# A nanobody against a DUF433 protein, one swap at a time

A tyrosine on one of the target's helices is the landmark of this site. Around it lie aliphatic side chains from helix and strand, a short loop containing a glycine and, off to one side, an arginine. The target is a DUF433 domain-containing protein from the Terrabacteria group, and the binder is a 113-residue nanobody.

Target sequence: MALTVAPERVPLEPDAHGALRVAGTRIPLDTVIAAFNQGASPEEIALSYPSLELADIYAIIAYYLRHRPTVDAYLEAQDRLAQEARERYGVNETSRQIRERLLARRLAD

Starting nanobody: QVQLQESGGGLVQPGGSLRLSCAASGTINSGRSHGWYRQAPGKERELVASIYAGGIILYAESVEGRFTISRDNVKNTLYLQMNSLKPEDTAMYYCRDYYYDSWGQGTQVTVSS

The two are predicted to dock like this:
Amino acid sequence: MALTVAPERVPLEPDAHGALRVAGTRIPLDTVIAAFNQGASPEEIALSYPSLELADIYAIIAYYLRHRPTVDAYLEAQDRLAQEARERYGVNETSRQIRERLLARRLAD
Amino acid sequence: QVQLQESGGGLVQPGGSLRLSCAASGTINSGRSHGWYRQAPGKERELVASIYAGGIILYAESVEGRFTISRDNVKNTLYLQMNSLKPEDTAMYYCRDYYYDSWGQGTQVTVSS
């Protein structure tokens, strides 16, 4: 049987609020890239986040390495959203709780 | 809060093309993320294409290769170029600003012979 080489999609999808997560999981792109930039190998990341498939981690890191300015700009924009949420609702809430509260208020308006 | 206004919908034959526009009262640029969604009667609203801060682009599998999302920072406008349209693309199309979580009113696309 001959090998067919088809393009593969980068395993990313938006959550309900437009943030990128690893496809089929609730793990944000931010989490994978932060771990990688702190020196974790894809194998170490997979051990830390059992819902992630190793192949997906490698695919995401490969995408990142080819598109660093683009992904870094995305991550900076996400950090700005989190910073704005903390300034509005205080520092004692988790970033996810704050983000969901902000998005709920925007939808209610 | 940003206001969004879609335009460019209409009736088109299968295989045809349309370009949707979304004008924003705020800035559309590489620091912001936007998307196009669609909703057919009786179905849930689904993602069609997104463009994120920094330029990451995602397409729904059903439209990849046929649709192109883009933005024009000078005109403050988001676009969706739709080629090779199929009856299955018939829906109300909405643009979305992820930062403000704001939606436009929608523009109808109908693909019918």

All structures and binding effects here are computed, not measured. Numbering runs sequentially along each chain and follows no antibody scheme.

That tyrosine is target Y74, and the starting nanobody meets it with CDR2. Binder Y52 lies against target P14, G18, L20 and Y74, binder I56 against target L20, V71 and Y74, and binder L58 against target L12 and L20. Target R9 forms a hydrogen bond with the backbone of binder Y59 and a salt bridge with framework E64, while framework L47 rests on target P14. From CDR3, R96 hydrogen-bonds to the backbone of target A16, and Y98 covers target G18.

Each variant makes one swap in the parent, meaning the best nanobody so far, and is compared with it.

## 1. R32I

Consider R32I: relative to the parent, the predicted affinity is raised. This CDR1 position makes no lasting contact with the target as either arginine or isoleucine, so the contacts don't explain the gain. A branched, uncharged side chain might influence how the loop settles. I32 is carried forward.

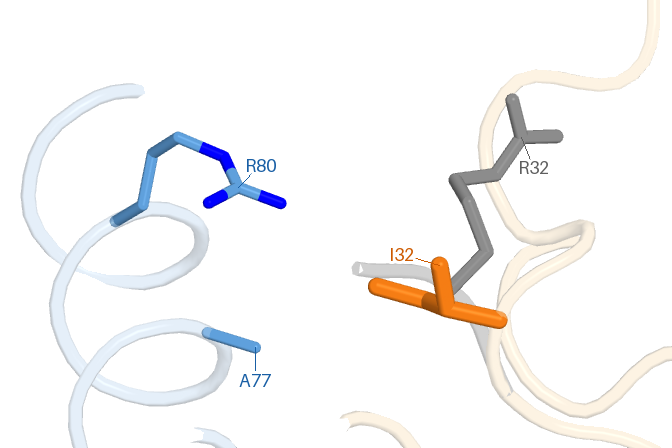
R32I, with the old side chain in gray, the new one in orange, and target A77 and R80 in blue. Here and below, any dashes link polar atoms that lie close in one sampled model; the text goes by what most predictions agree on, which may be fewer bonds.

## 2. I56L

For engagement of the target, the computed outcome of I56L is a loss. In the parent, this CDR2 isoleucine nestles among target L20, T70, V71 and Y74; with leucine, the nanobody cannot be placed reliably. The side chains are equal in size but branch at different carbons, which suggests that shape matters here. I56 stays.

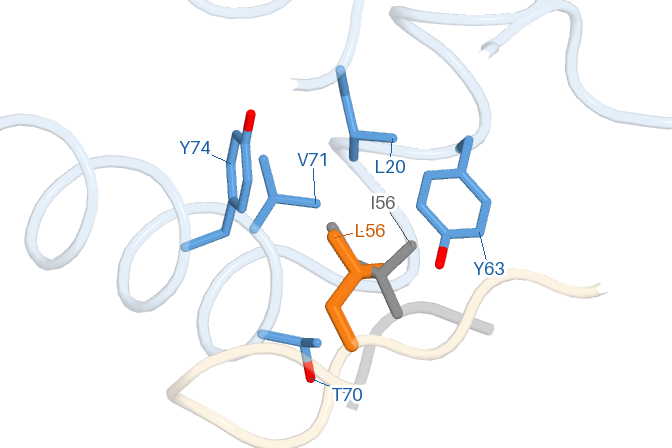
I56L among target L20, Y63, T70, V71 and Y74.

## 3. H34Y

With H34Y, the modelled complex seems more tightly bound. Neither ring at this CDR1 position keeps in touch with the target, but elsewhere binder E61 gains a salt bridge to target R9. The benefit may therefore be indirect, perhaps a small adjustment in how the nanobody sits. Y34 joins I32 in the parent.

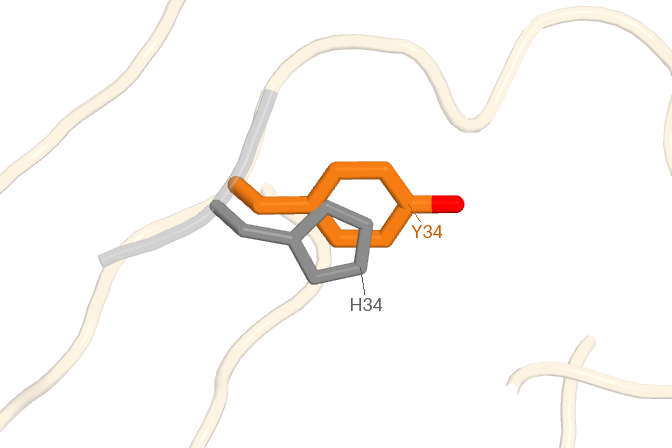
H34Y, with no target residue close enough to be drawn.

## 4. I56T

The predicted outcome of I56T is a large loss of binding. The isoleucine's fit against target L20, T70, V71 and Y74 gives way to an uncertain placement. Threonine keeps the beta branch but is shorter and carries a hydroxyl, probably a poor match for this mostly nonpolar patch. The parent is unchanged.

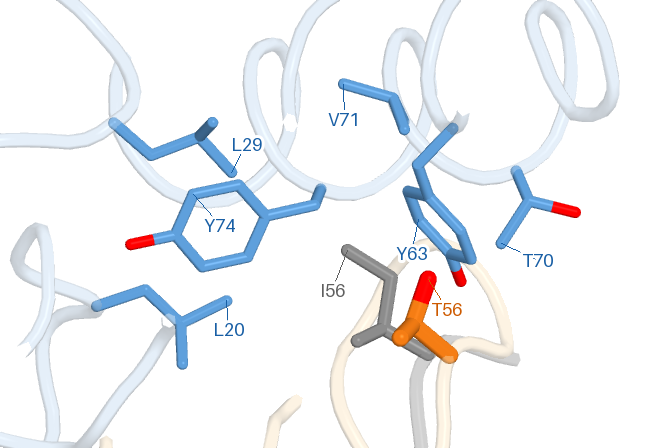
I56T laid onto the parent's pose, with target L20, T70, V71 and Y74 among its neighbours.

## 5. I56F

After I56F, the expected affinity is much lower. No dependable arrangement replaces the packing between target L20 and the helix bearing Y74. Phenylalanine is amply hydrophobic, so the likely trouble is fitting a broad, rigid ring where a compact chain sat. The swap is dropped.

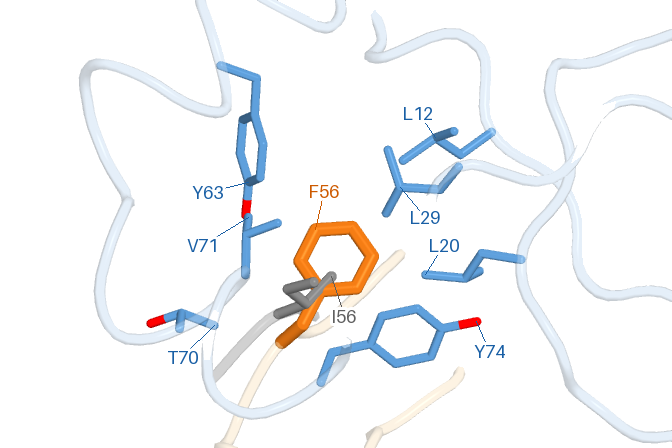
I56F with target L12, L20, L29, Y63, T70, V71 and Y74.

## 6. G54Y

Consider G54Y, which sharply lowers the predicted affinity. The parent's CDR2 glycine hydrogen-bonds through its backbone to target T70, whereas the variant finds no convincing seat. A backbone this close to the target helix may leave no room for an aromatic side chain. G54 is retained.

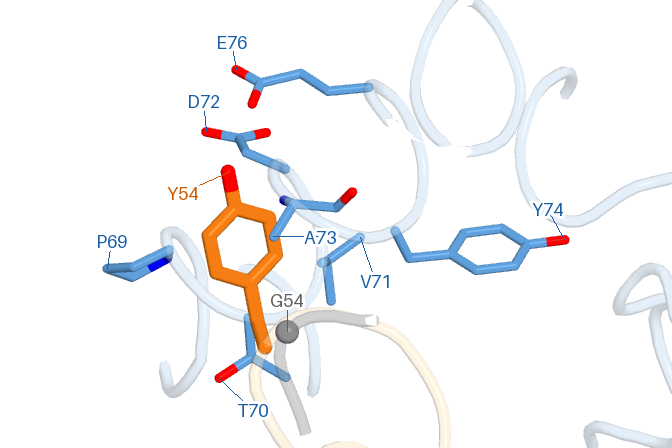
G54Y superimposed on the parent's pose, beside target residues P69 through Y74 and E76.

## 7. L58E

For target engagement, L58E is computed to be a major loss. This CDR2 leucine leans on target L20 in the parent, and with glutamate the complex is poorly defined. Putting a carboxylate against a leucine would mean shedding water with no polar partner in return, a plausible source of the penalty. The parent keeps L58.

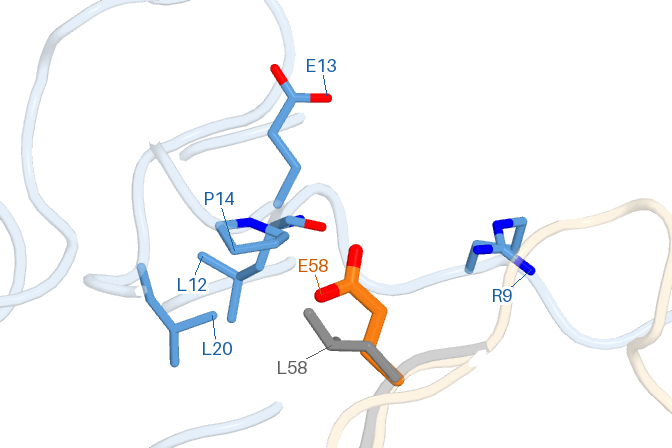
L58E laid onto the parent's pose, near target R9, L12, E13, P14 and L20.

## 8. Y52L

With Y52L, the modelled complex seems far more loosely bound. The CDR2 tyrosine hydrogen-bonds to the backbone of target G18 and lies against G18, L20 and Y74. In the variant the nanobody shifts, and the leucine meets target E44 instead. Binder I56 also loses target T70 and V71, and binder L58 loses target L20. Leucine has neither a ring nor a polar group, and one or both seem to keep CDR2 in register. The swap is not kept.

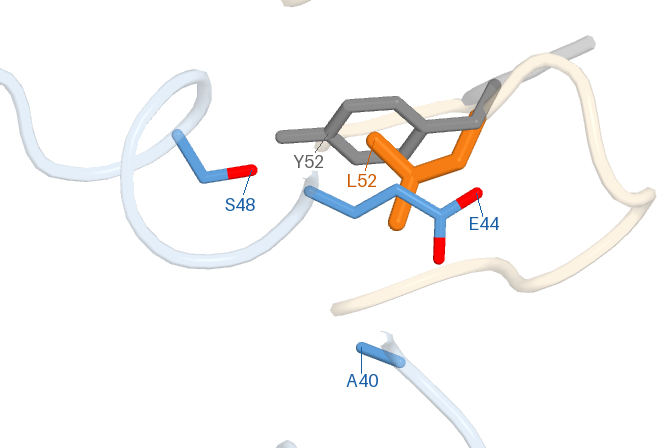
Y52L with the parent laid onto the new pose, near target A40, E44 and S48.

## 9. G54E

The outcome of G54E is a steep loss of predicted binding. Where glycine's backbone bonded to target T70, there is now no trustworthy geometry to inspect. Glutamate is chemically unlike tyrosine yet fares similarly, which points toward a need for glycine's small size or backbone freedom. The parent stands.

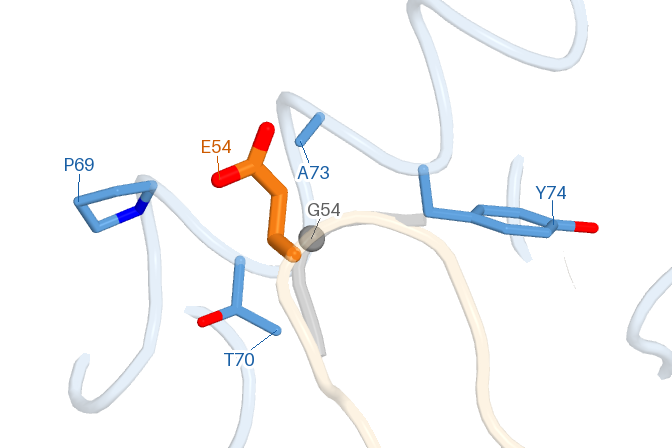
G54E placed on the parent's pose, with target P69, T70, A73 and Y74.

## 10. I56Y

After I56Y, the computed affinity is far lower. The parent's contacts with target L20, T70, V71 and Y74 have no clear counterpart, since the variant's position is unresolved. Tyrosine presumably combines the bulk of phenylalanine with the cost of burying a hydroxyl. Isoleucine remains.

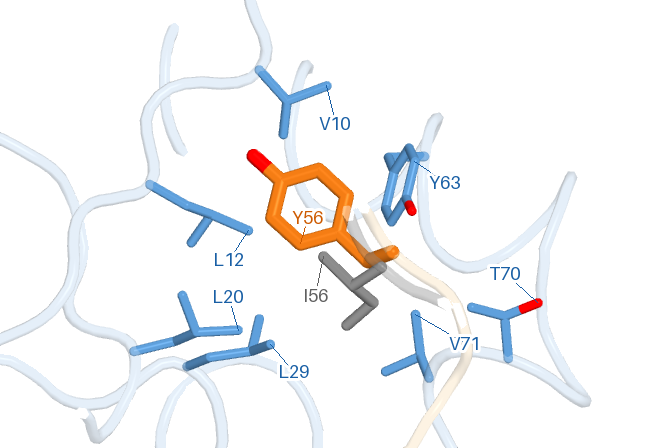
I56Y laid onto the parent's pose, among target V10, L12, L20, L29, Y63, T70 and V71.

## 11. L58K

Consider L58K: against the parent, the expected affinity is greatly lowered. Leucine's nonpolar contact with target L20 is exchanged for a complex with no settled orientation. Since both positive and negative side chains do badly, I read this as a preference for a hydrocarbon beside the target strand. The variant is set aside.

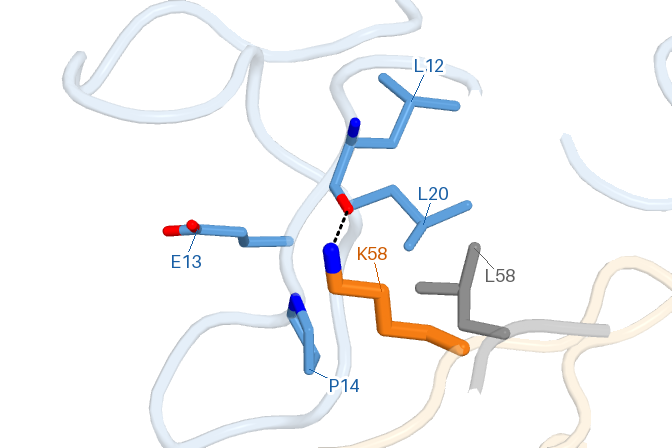
L58K beside target L12, E13, P14 and L20.

## 12. Y59R

The modelled effect of Y59R on engagement is a loss. This CDR2 position keeps its hydrogen bond to target R9, which is made through the binder's backbone. Elsewhere, though, binder E61 loses its salt bridge to R9, and binder Y99 comes away from target E84. An added positive charge near the target's arginine may disturb the local pairing. Y59 stays.

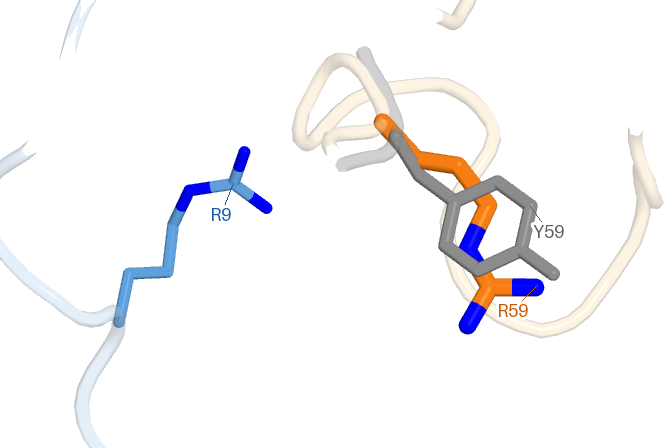
Y59R next to target R9.

## 13. G55S

With G55S, the complex is predicted to be much more loosely bound. This CDR2 glycine only grazes target T70, yet with serine the nanobody cannot be positioned with any certainty. So light a contact hardly explains the loss. The loop may need backbone angles that glycine adopts more easily than other residues. G55 is retained.

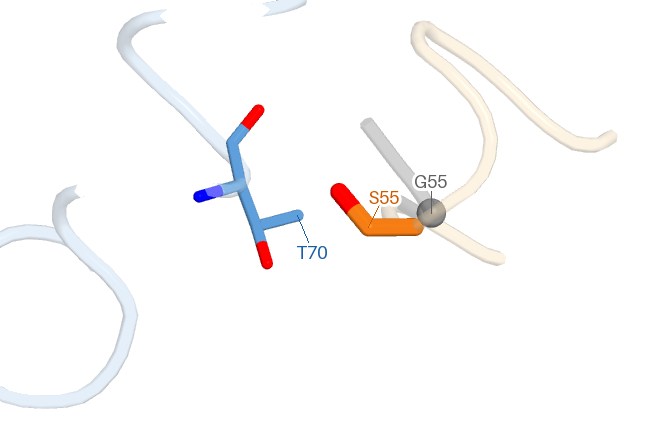
G55S superimposed on the parent's pose, beside target T70.

## 14. G54P

The computed outcome of G54P is a heavy loss of binding. The parent has its backbone hydrogen bond to target T70, while the variant has no reliable docked arrangement. Proline removes the amide hydrogen and restricts the backbone, so the result fits the idea that this position needs a small, pliable residue. The swap is discarded.

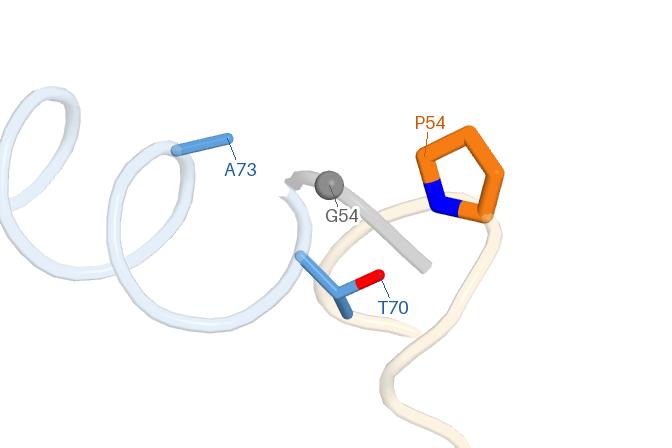
G54P laid onto the parent's pose, with target T70 and A73.

## 15. I56S

After I56S, the predicted affinity is much lower. Isoleucine spanned target L20, T70, V71 and Y74, and with serine no credible binding mode emerges. A small polar side chain would probably leave that surface poorly covered, much as threonine would. The parent is unchanged.

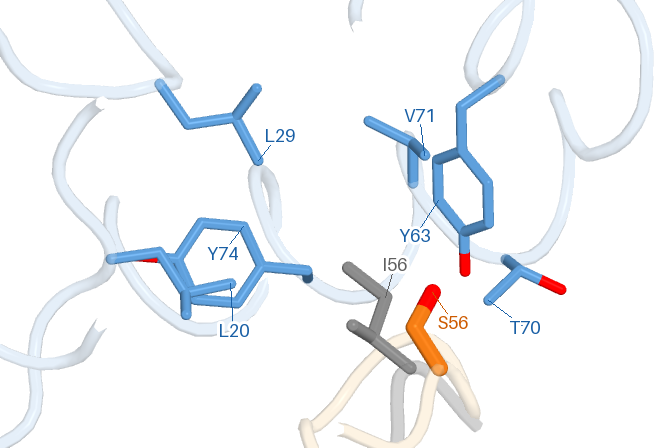
I56S placed on the parent's pose, among target L20, L29, Y63, T70, V71 and Y74.

## 16. Y98R

Consider Y98R, for which the modelled affinity falls far below the parent's. The CDR3 tyrosine rests on target G18, and with arginine the nanobody's placement becomes doubtful. Glycine exposes a flat piece of backbone that suits an aromatic ring, and a flexible, charged chain is probably a poor substitute. Y98 stays.

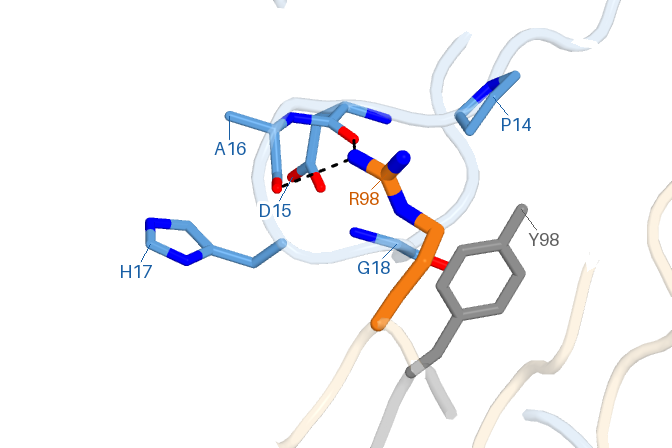
Y98R alongside target P14, D15, A16, H17 and G18.

## 17. I56A

For engagement of the target, the predicted outcome of I56A is no real change. The nanobody, however, sits differently: isoleucine lay against target L20, T70, V71 and Y74, whereas alanine just brushes target G39 and E44. The tie is thus between different binding modes, and it doesn't show that alanine can do isoleucine's job at the original site. The parent keeps I56.

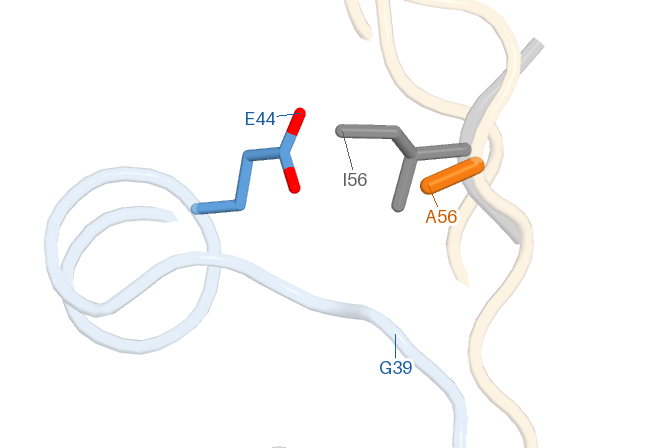
I56A with the parent laid onto the new pose, near target G39 and E44.

## 18. Y52H

With Y52H, the modelled complex seems far more tightly bound. Like tyrosine, histidine hydrogen-bonds to the backbone of target G18 and touches L20 and Y74, but its ring now leans on target P14 in place of G18. Nearby, binder S33 gains a backbone-directed hydrogen bond and packing at target G18, and binder A53 settles against target Y74.

Some contacts go: binder I56 with target T70, binder L58 with target L20, and the salt bridge from binder E61 to target R9. My inference is that a smaller ring lets its neighbours close in while preserving the polar anchor that leucine could not supply. H52 is kept.

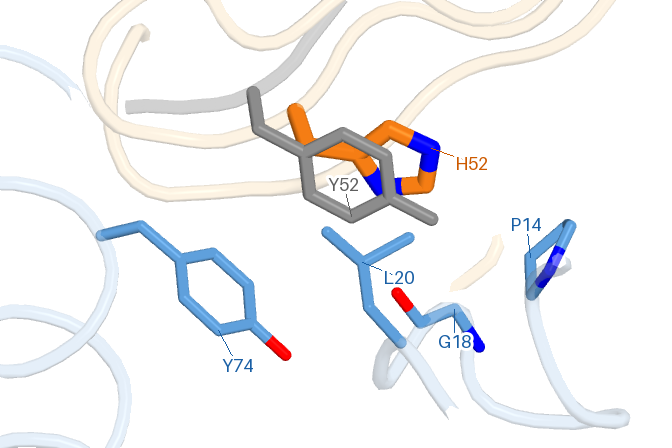
Y52H with target P14, G18, L20 and Y74.

## The final design and what the target wants

The best design carries R32I, H34Y and Y52H, and is predicted to bind far better than the starting nanobody, with a confidently modelled interface.

Final nanobody: QVQLQESGGGLVQPGGSLRLSCAASGTINSGISYGWYRQAPGKERELVASIHAGGIILYAESVEGRFTISRDNVKNTLYLQMNSLKPEDTAMYYCRDYYYDSWGQGTQVTVSS

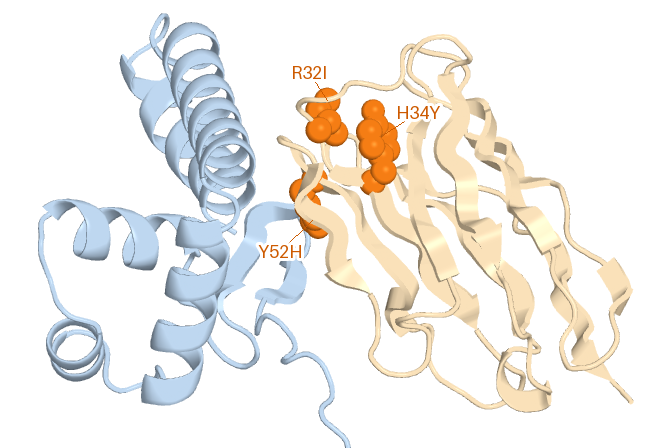
The whole final complex, with the target in pale blue, the binder in pale orange and the side chains that differ from the start as orange spheres.

The predictions favor an interface built around CDR2. At binder position 52 they prefer a compact ring that can hydrogen-bond to the backbone of target G18 while fitting among P14, L20 and Y74, with the small binder residues S33 and A53 close alongside. At binder 56 they favor isoleucine against target L20, V71 and Y74. Leucine, aromatic rings and small polar residues all do worse there, and alanine draws level only in a different pose. At binder 58, which ends up against target L12 and E13, leucine is favored over either charge. Binder 54 and 55 are best left as glycines.

Around that core, tyrosine is favored over arginine at binder 98, where it covers target P14, H17 and G18, and at binder 59, whose backbone bonds to target R9. In the final model binder E64 pairs with that arginine and binder E61 lies against it, binder L47 rests on target P14, and binder R96 bonds to the backbone of target A16, though no swap tests these positions. In CDR1, I32 and Y34 improve predicted binding without steady target contact. The changes to avoid, on these predictions, are extra bulk or polarity at binder 56, new charges along the contact face, and side chains on the CDR2 glycines.